Scientist: The target is a bacterial DUF1841 family protein, or possibly one domain of it: MKKYDPHTAPVPEDWNLLDEAERIELIKRYHKKARVKLPNATLHAGIHTGVENQIAMGDETPVARTIERLLDEGLDRHDALHAVGAALAHHIHAIMANPETAPGEDAYYQELEALTARKWRES

The starting binder is a nanobody, numbered sequentially along its chain: QVQLVESGGGLVQAGGSLRLSCAASGFKSPLDVLYWYRQAPGKEREWVAAINLLVGIKEYADSVKGRFTISRDNAKNTVYLQMNSLKPEDTAVYYCYVNRNGRYWGQGTQVTVSA

Backbone model:
């Protein structure tokens, strides 16, 4: 896989052959070419990578179907990735604030189920 | 499978520096967080610093803010704890820790800070 475009889902087999550093670098290159100025380009690419990894896992997580639902509701794929990415970042911070608590995915998945295109546009 | 291997501990004078390493493999979830804990003799383990392994979001205990820096090297699957301005109170066994489908502790590395 030579190029990443957030508007088109990677083929899972191609995505899965990349290591994490390669995935992050591809995403950073996209945002650089798109002239997106980011306060922390590596952190932003990490969040994109996390979301794309979960999509490539198929039905092991609800992320792929959440993306499909947000597309049906009118977001483009890049905006849908950002909506899921915001939920992911929120739950990473919550886990880190409570290091004695076993990290559970239930709260993260519940926030994904509550996402809508309307709420994302109003936020 | 999750594997955690610490290294880099030793004896250092107060005001000195050490860098600890934790080789940390087997993590695939974007929610995975690696913690450094420490335990001084006769005390309970206490949290020191944390980093999300994919995204790189970092947090520190108040007692080490400004002196310790956590970082990761994605290519080497290694997390570092850079410890500067060390004090005798920092003397402890330092552990890396992950809580994912069970609680996984490294074996620990001794840090001793002499006055």

What is the site like?

Colleague: It is a largely hydrophobic helical surface, including target Leu43, Ile47, Leu88, Ile92, Ile95 and Met96, beside a loop running from Pro99 to Gly104. All structures and outcomes here are model predictions, and experiments might disagree. Each binder mutant is compared with the reference, the best design so far.

Scientist: How do the CDR2 replacements Ile51 to Ser and Ile57 to Lys affect recognition?

Colleague: Predicted recognition suffers badly, with no reliable binding arrangement. Ile51 only grazes target Met96, but Ile57 lies against target Leu43, Ile92, His93 and Met96, where burying a charge is probably costly.

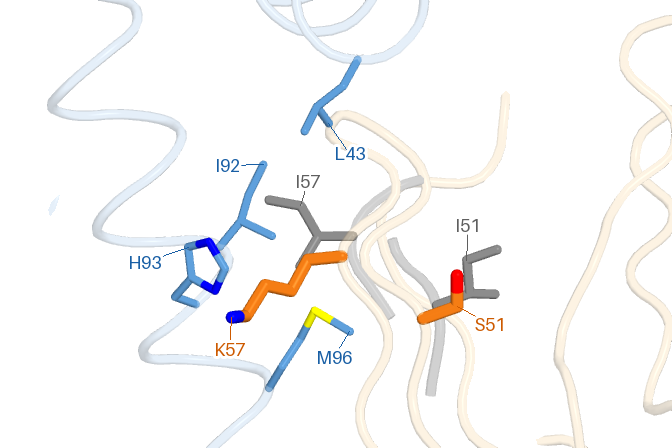
Ile51 to Ser and Ile57 to Lys, overlaid on the earlier pose near target Leu43, Ile92, His93 and Met96, with old side chains gray, new ones orange and target residues blue. Throughout, dashed lines are the polar contacts of just the one model drawn; the text counts only contacts that most of the models share.

Scientist: Does binding rise after Leu31 to His and Val55 to Phe?

Colleague: No, predicted binding falls sharply, and the pose becomes uncertain. In CDR1, Leu31 nestles among target Leu88, His91, Ile95, Glu105 and Tyr108; in CDR2, Val55 meets target Leu43, Ile47 and Ile92. Histidine may be too polar, or phenylalanine too bulky.

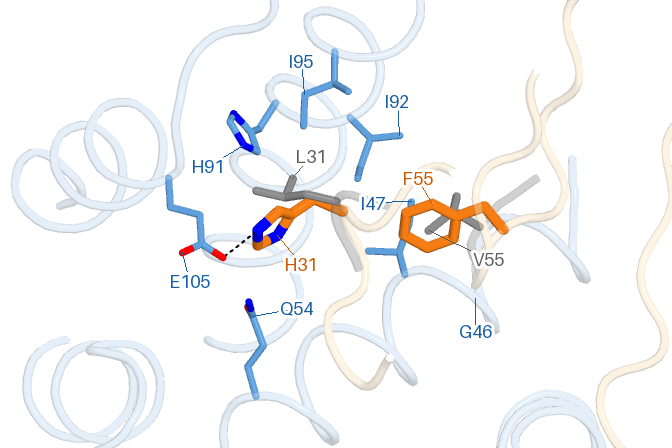
Leu31 to His and Val55 to Phe, with target Ile47, His91, Ile92 and Ile95.

Scientist: Is complex formation favoured by Pro30 to Val, Leu53 to Ile and Arg103 to Lys?

Colleague: Favoured, in the prediction, so this mutant becomes the reference. Val30 keeps proline's contacts with target Gln54 and Leu88 but loses Gly50; position 53 still has no steady partner. In CDR3, Lys103 forms a salt bridge with target Glu100, which arginine only brushed. Binder Tyr97 and Asn99 gain hydrogen bonds to that loop's backbone, while Leu54 loosens from target Glu20. Better loop anchoring may explain the gain, though no replacement is isolated.

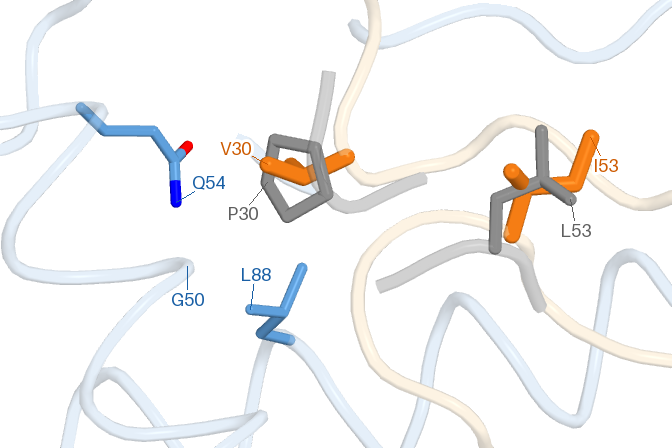
Pro30 to Val and Leu53 to Ile, with target Gly50, Gln54 and Leu88.

Scientist: Predict the outcome of Tyr35 to Asn with Tyr97 to Ile.

Colleague: Complex formation is predicted to be strongly disfavoured. Tyr35 in CDR1 and Tyr97 in CDR3 hydrogen-bond to the target backbone at Ile95 and Pro99 respectively, and both rest against that proline. Neither shorter side chain holds a steady contact, and binder Asn99 loses its bond to target Glu100.

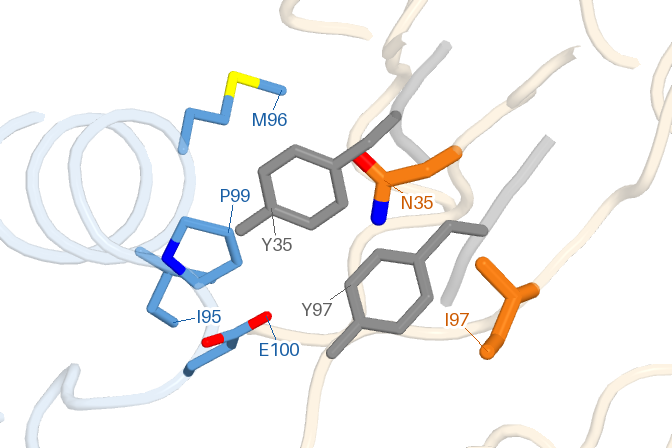
Tyr35 to Asn and Tyr97 to Ile, with target Ile95, Met96, Pro99 and Glu100.

Scientist: What do Leu31 to Glu and Gly56 to Asp do to affinity?

Colleague: They lower predicted affinity greatly, leaving no dependable pose. Glu31 would bring negative charge beside target Ile95 and Glu105, probably risking both burial and repulsion. Asp56 adds another charge where glycine skims target Leu43.

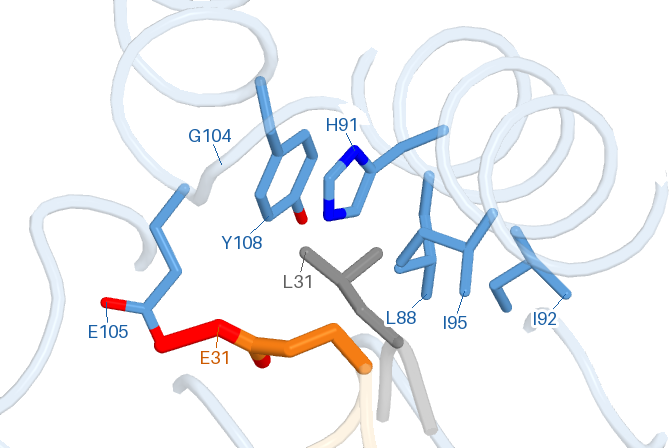
Leu31 to Glu, with target His91, Ile95, Glu105 and Tyr108.

Scientist: Help me understand recognition after Ala50 to Tyr, Lys58 to Phe and Asn99 to Leu.

Colleague: Predicted recognition suffers severely; no convincing complex emerges. In CDR2, Ala50 sits against target Met96, perhaps with little room for a ring, while Lys58 hardly reaches it. Leucine's side chain cannot reproduce Asn99's hydrogen bonding to the target backbone at Pro99 and Glu100.

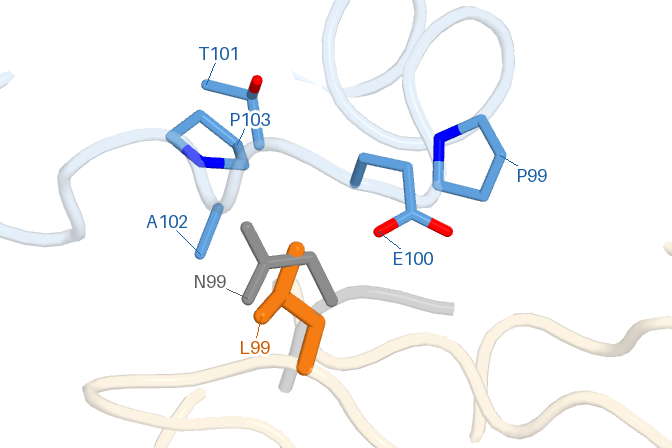
Asn99 to Leu, with the target loop from Pro99 to Pro103.

Scientist: Determine whether binding rises after Val30 to Ile and Lys58 to Thr.

Colleague: No, predicted binding drops steeply, without a trustworthy pose. Val30 touches target Gln54 and Leu88, and Lys58 is peripheral. These contacts don't readily explain so large a loss.

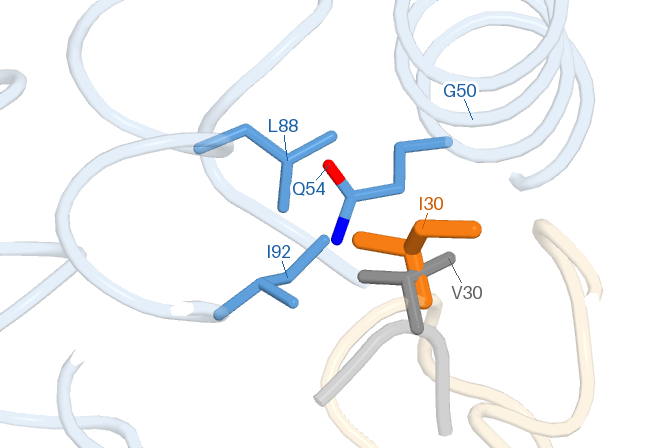
Val30 to Ile, with target Gly50, Gln54, Leu88 and Ile92.

Scientist: Is complex formation favoured or disfavoured by Val55 to Ala?

Colleague: Disfavoured, the prediction says. Valine fits against target Ile47 and Ile92, whereas alanine only brushes Ile92 and the neighbouring helix around Gly50. Removing two methyl groups probably leaves this hydrophobic spot underfilled.

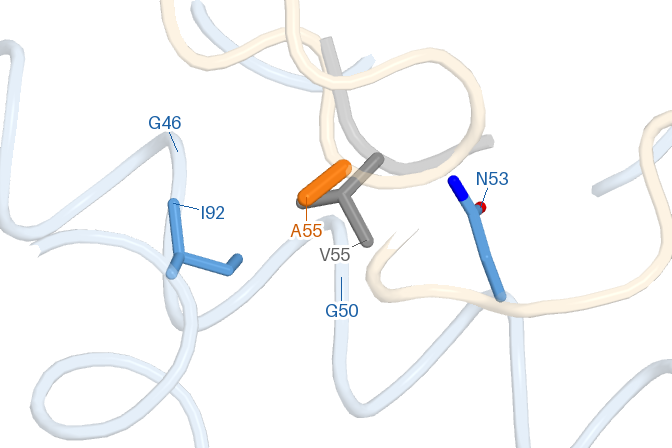
Val55 to Ala, with the old binder overlaid on the new pose near target Gly46, Gly50, Asn53 and Ile92.

Scientist: What is the outcome of Val55 to Tyr with Asn99 to Tyr?

Colleague: Complex formation is predicted to be heavily disfavoured, with no settled arrangement. One ring may crowd target Ile47 and Ile92; the other replaces the compact amide that bonds to the target loop.

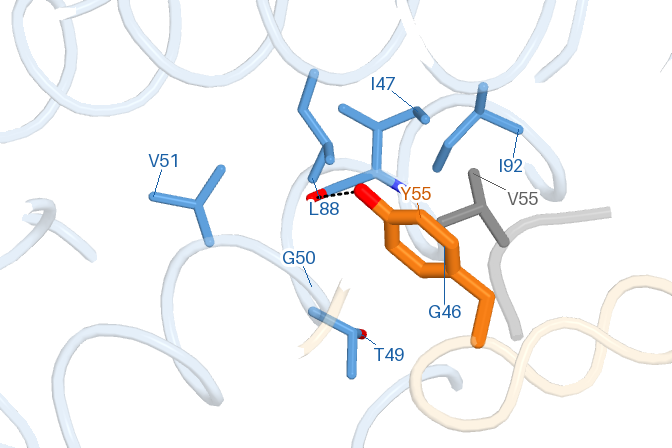
Val55 to Tyr, with target Gly46, Ile47, Gly50 and Ile92.

Scientist: What do Val30 to Thr and Asn99 to Lys do to affinity?

Colleague: Predicted affinity plunges, and the pose is unreliable. Threonine would put a hydroxyl near target Leu88, and lysine may be too long to keep asparagine's bonds to the loop. Either could be responsible.

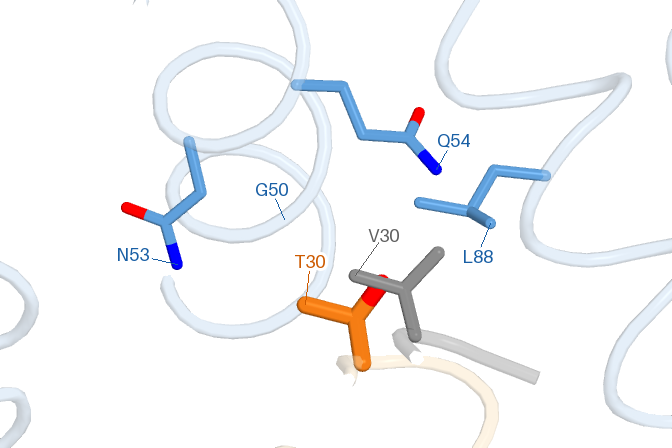
Val30 to Thr, with target Gly50, Asn53, Gln54 and Leu88.

Scientist: How does recognition respond to Asn52 to Ser and Lys58 to Thr?

Colleague: Predicted recognition improves, and both CDR2 replacements enter the reference. Position 52 still meets target Ile92, and 58 still grazes target Met96, so the contacts don't explain the gain. Thr58 is tolerated here, which casts suspicion on Ile30 in their earlier pairing.

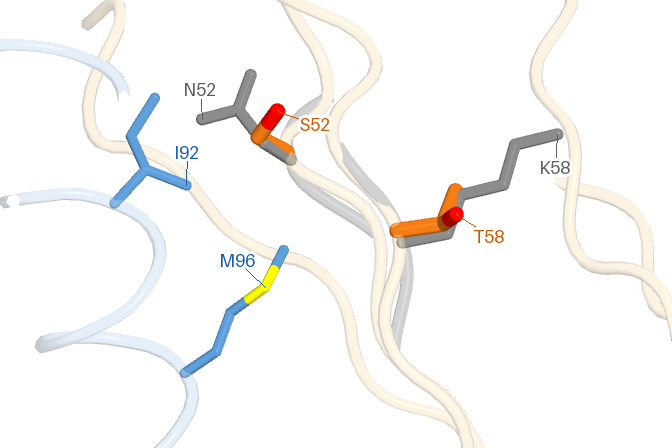
Asn52 to Ser and Lys58 to Thr, with target Ile92 and Met96.

Scientist: Does binding rise after Leu54 to Lys?

Colleague: Yes, predicted binding rises, making this the reference. Leucine, in CDR2, only skims target Glu20; lysine skims Glu20 and Gly46. Positive charge may suit that acidic neighbour, although no salt bridge appears.

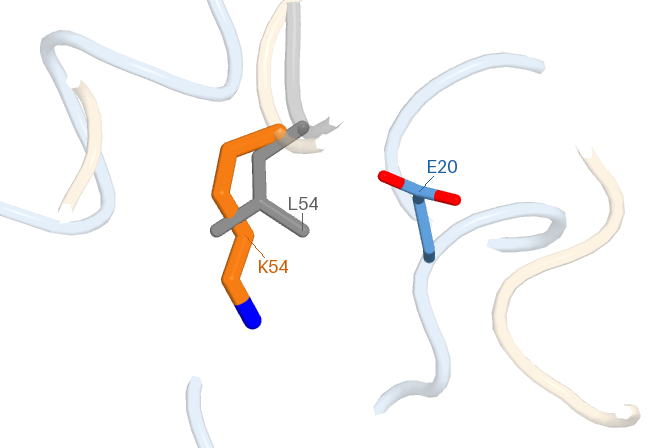
Leu54 to Lys, with target Glu20.

Scientist: Is complex formation favoured or disfavoured by Ile53 to Val?

Colleague: Neither; predicted formation is essentially unaffected, so the reference keeps Ile53. Both side chains have only marginal contact with target Glu20, so one methyl group probably matters little.

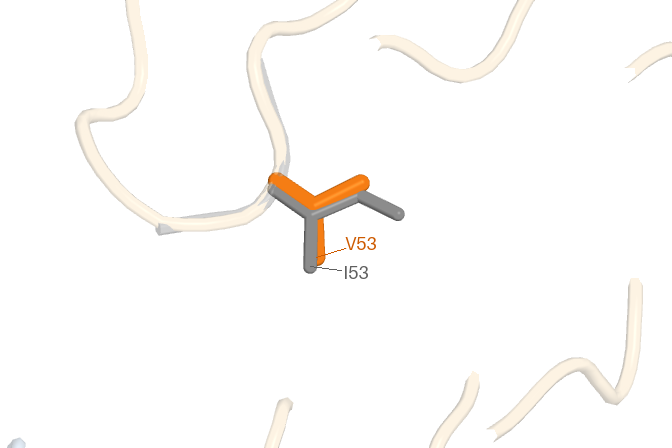
Ile53 to Val, with no target residue close enough to draw.

Scientist: Predict the outcome of Val33 to Ile with Ser52 to Phe.

Colleague: Complex formation is predicted to be strongly disfavoured. In CDR1, Ile33 keeps target Ile95 but loses Met96, while Phe52 spreads from target Ile92 onto both. The pose shifts, moving binder Val30 from target Gly50, Gln54 and Leu88 to Glu105 and Tyr108. The added bulk probably dislodges the binder.

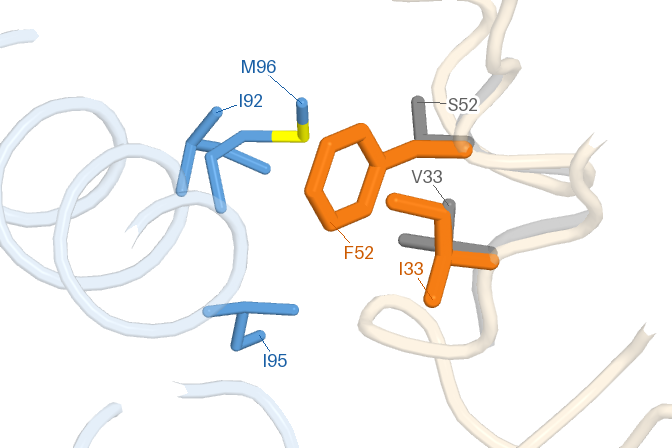
Val33 to Ile and Ser52 to Phe, with the old binder overlaid on the new pose near target Ile92, Ile95 and Met96.

Scientist: What do Tyr35 to Gln, Val55 to Met and Thr58 to Val do to affinity?

Colleague: They cut predicted affinity sharply. Gln35 loses the hydrogen bond to target Ile95, Met55 trades target Ile47 and Ile92 for Gly50 and Leu88, and Val58 has no steady contact. Binder Val30 and Leu31 also lose contacts, suggesting a wider disturbance.

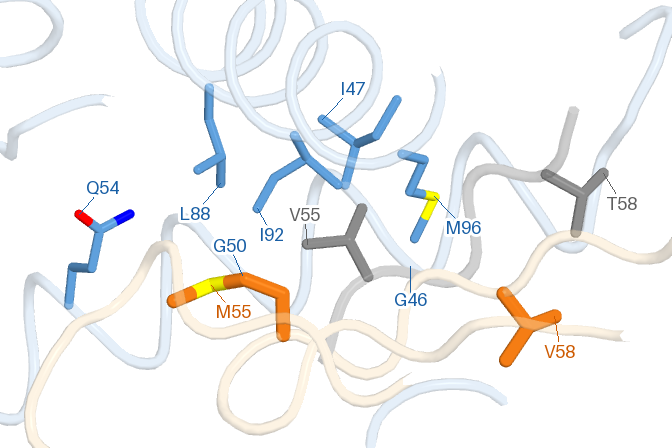
Val55 to Met and Thr58 to Val, with target Ile47, Gly50, Leu88, Ile92 and Met96.

Scientist: How do Leu31 to Tyr and Asn99 to Arg affect recognition?

Colleague: Predicted recognition suffers. Tyr31 keeps leucine's partners and adds a hydrogen bond to target Gln54. Arg99 keeps the backbone bond to target Glu100 but loses that to Pro99, and framework Arg72 loses its salt bridge with target Glu20. Those losses may outweigh the new bond.

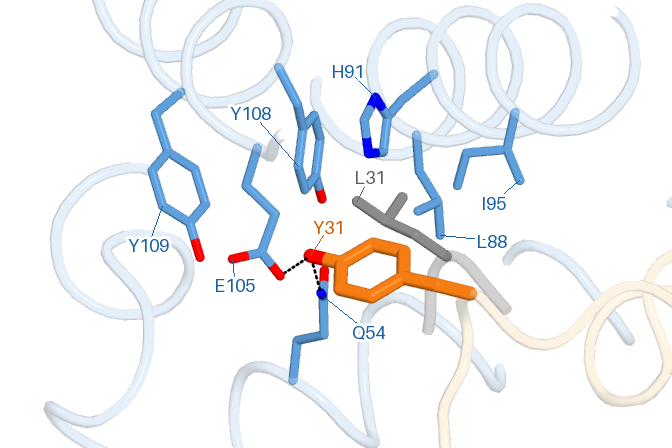
Leu31 to Tyr, with target Gln54, His91, Ile95, Glu105 and Tyr108.

Scientist: Does binding rise after Ala50 to Leu, Tyr97 to Lys and Asn99 to Phe?

Colleague: No, predicted binding falls a long way. Leu50 still meets target Met96, but Lys97 disengages, and Phe99 leans on target Pro99 and Glu100 without hydrogen bonds. Binder Glu59 also loses its bond to target His93. Nonpolar contact seems a poor substitute for bonding to the loop.

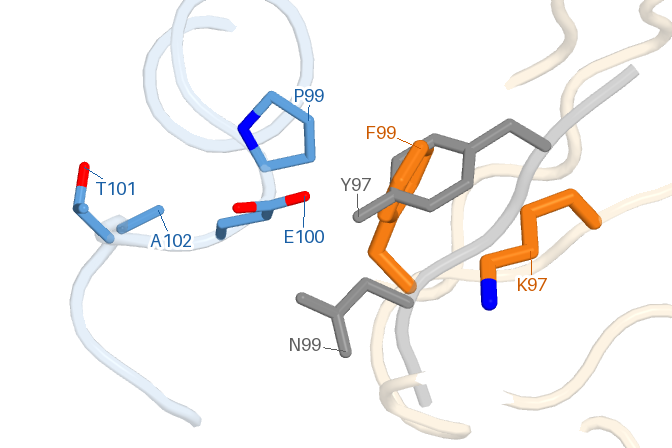
Tyr97 to Lys and Asn99 to Phe, with the target loop from Pro99 to Ala102.

Scientist: Which design comes out best overall?

Colleague: The one carrying Val30, Ser52, Ile53, Lys54, Thr58 and Lys103. It has a confidently modelled interface and is predicted to bind far better than the start: QVQLVESGGGLVQAGGSLRLSCAASGFKSVLDVLYWYRQAPGKEREWVAAISIKVGITEYADSVKGRFTISRDNAKNTVYLQMNSLKPEDTAVYYCYVNRNGKYWGQGTQVTVSA

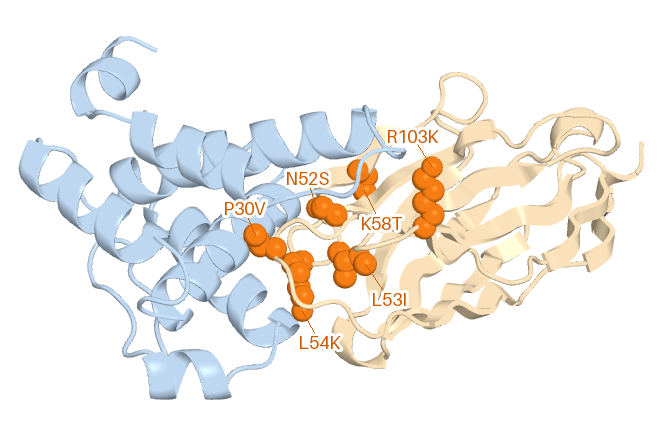
The final complex, with the target pale blue, the binder pale orange and side chains differing from the start as orange spheres.

Scientist: What does this target want from a binder?

Colleague: The predictions favour closely fitting aliphatic side chains on its helices: binder Val30, Leu31, Val33, Val55 and Ile57, with small Ala50 and Ser52 alongside. Toward the loop, they favour Tyr35, Tyr97 and Asn99, which hydrogen-bond to the target backbone. Around the edge, binder Lys103 pairs with target Glu100, Glu59 with target His93, and Arg72 and Asn74 with target Glu20, near which Lys54 is preferred to leucine.

They argue against shrinking Val55 to alanine. Less certainly, since those replacements came in combinations, they argue against charge at 31 or 57, extra bulk at 30, 50, 52 or 55, and giving up the hydrogen-bonding side chains at 35, 97 and 99.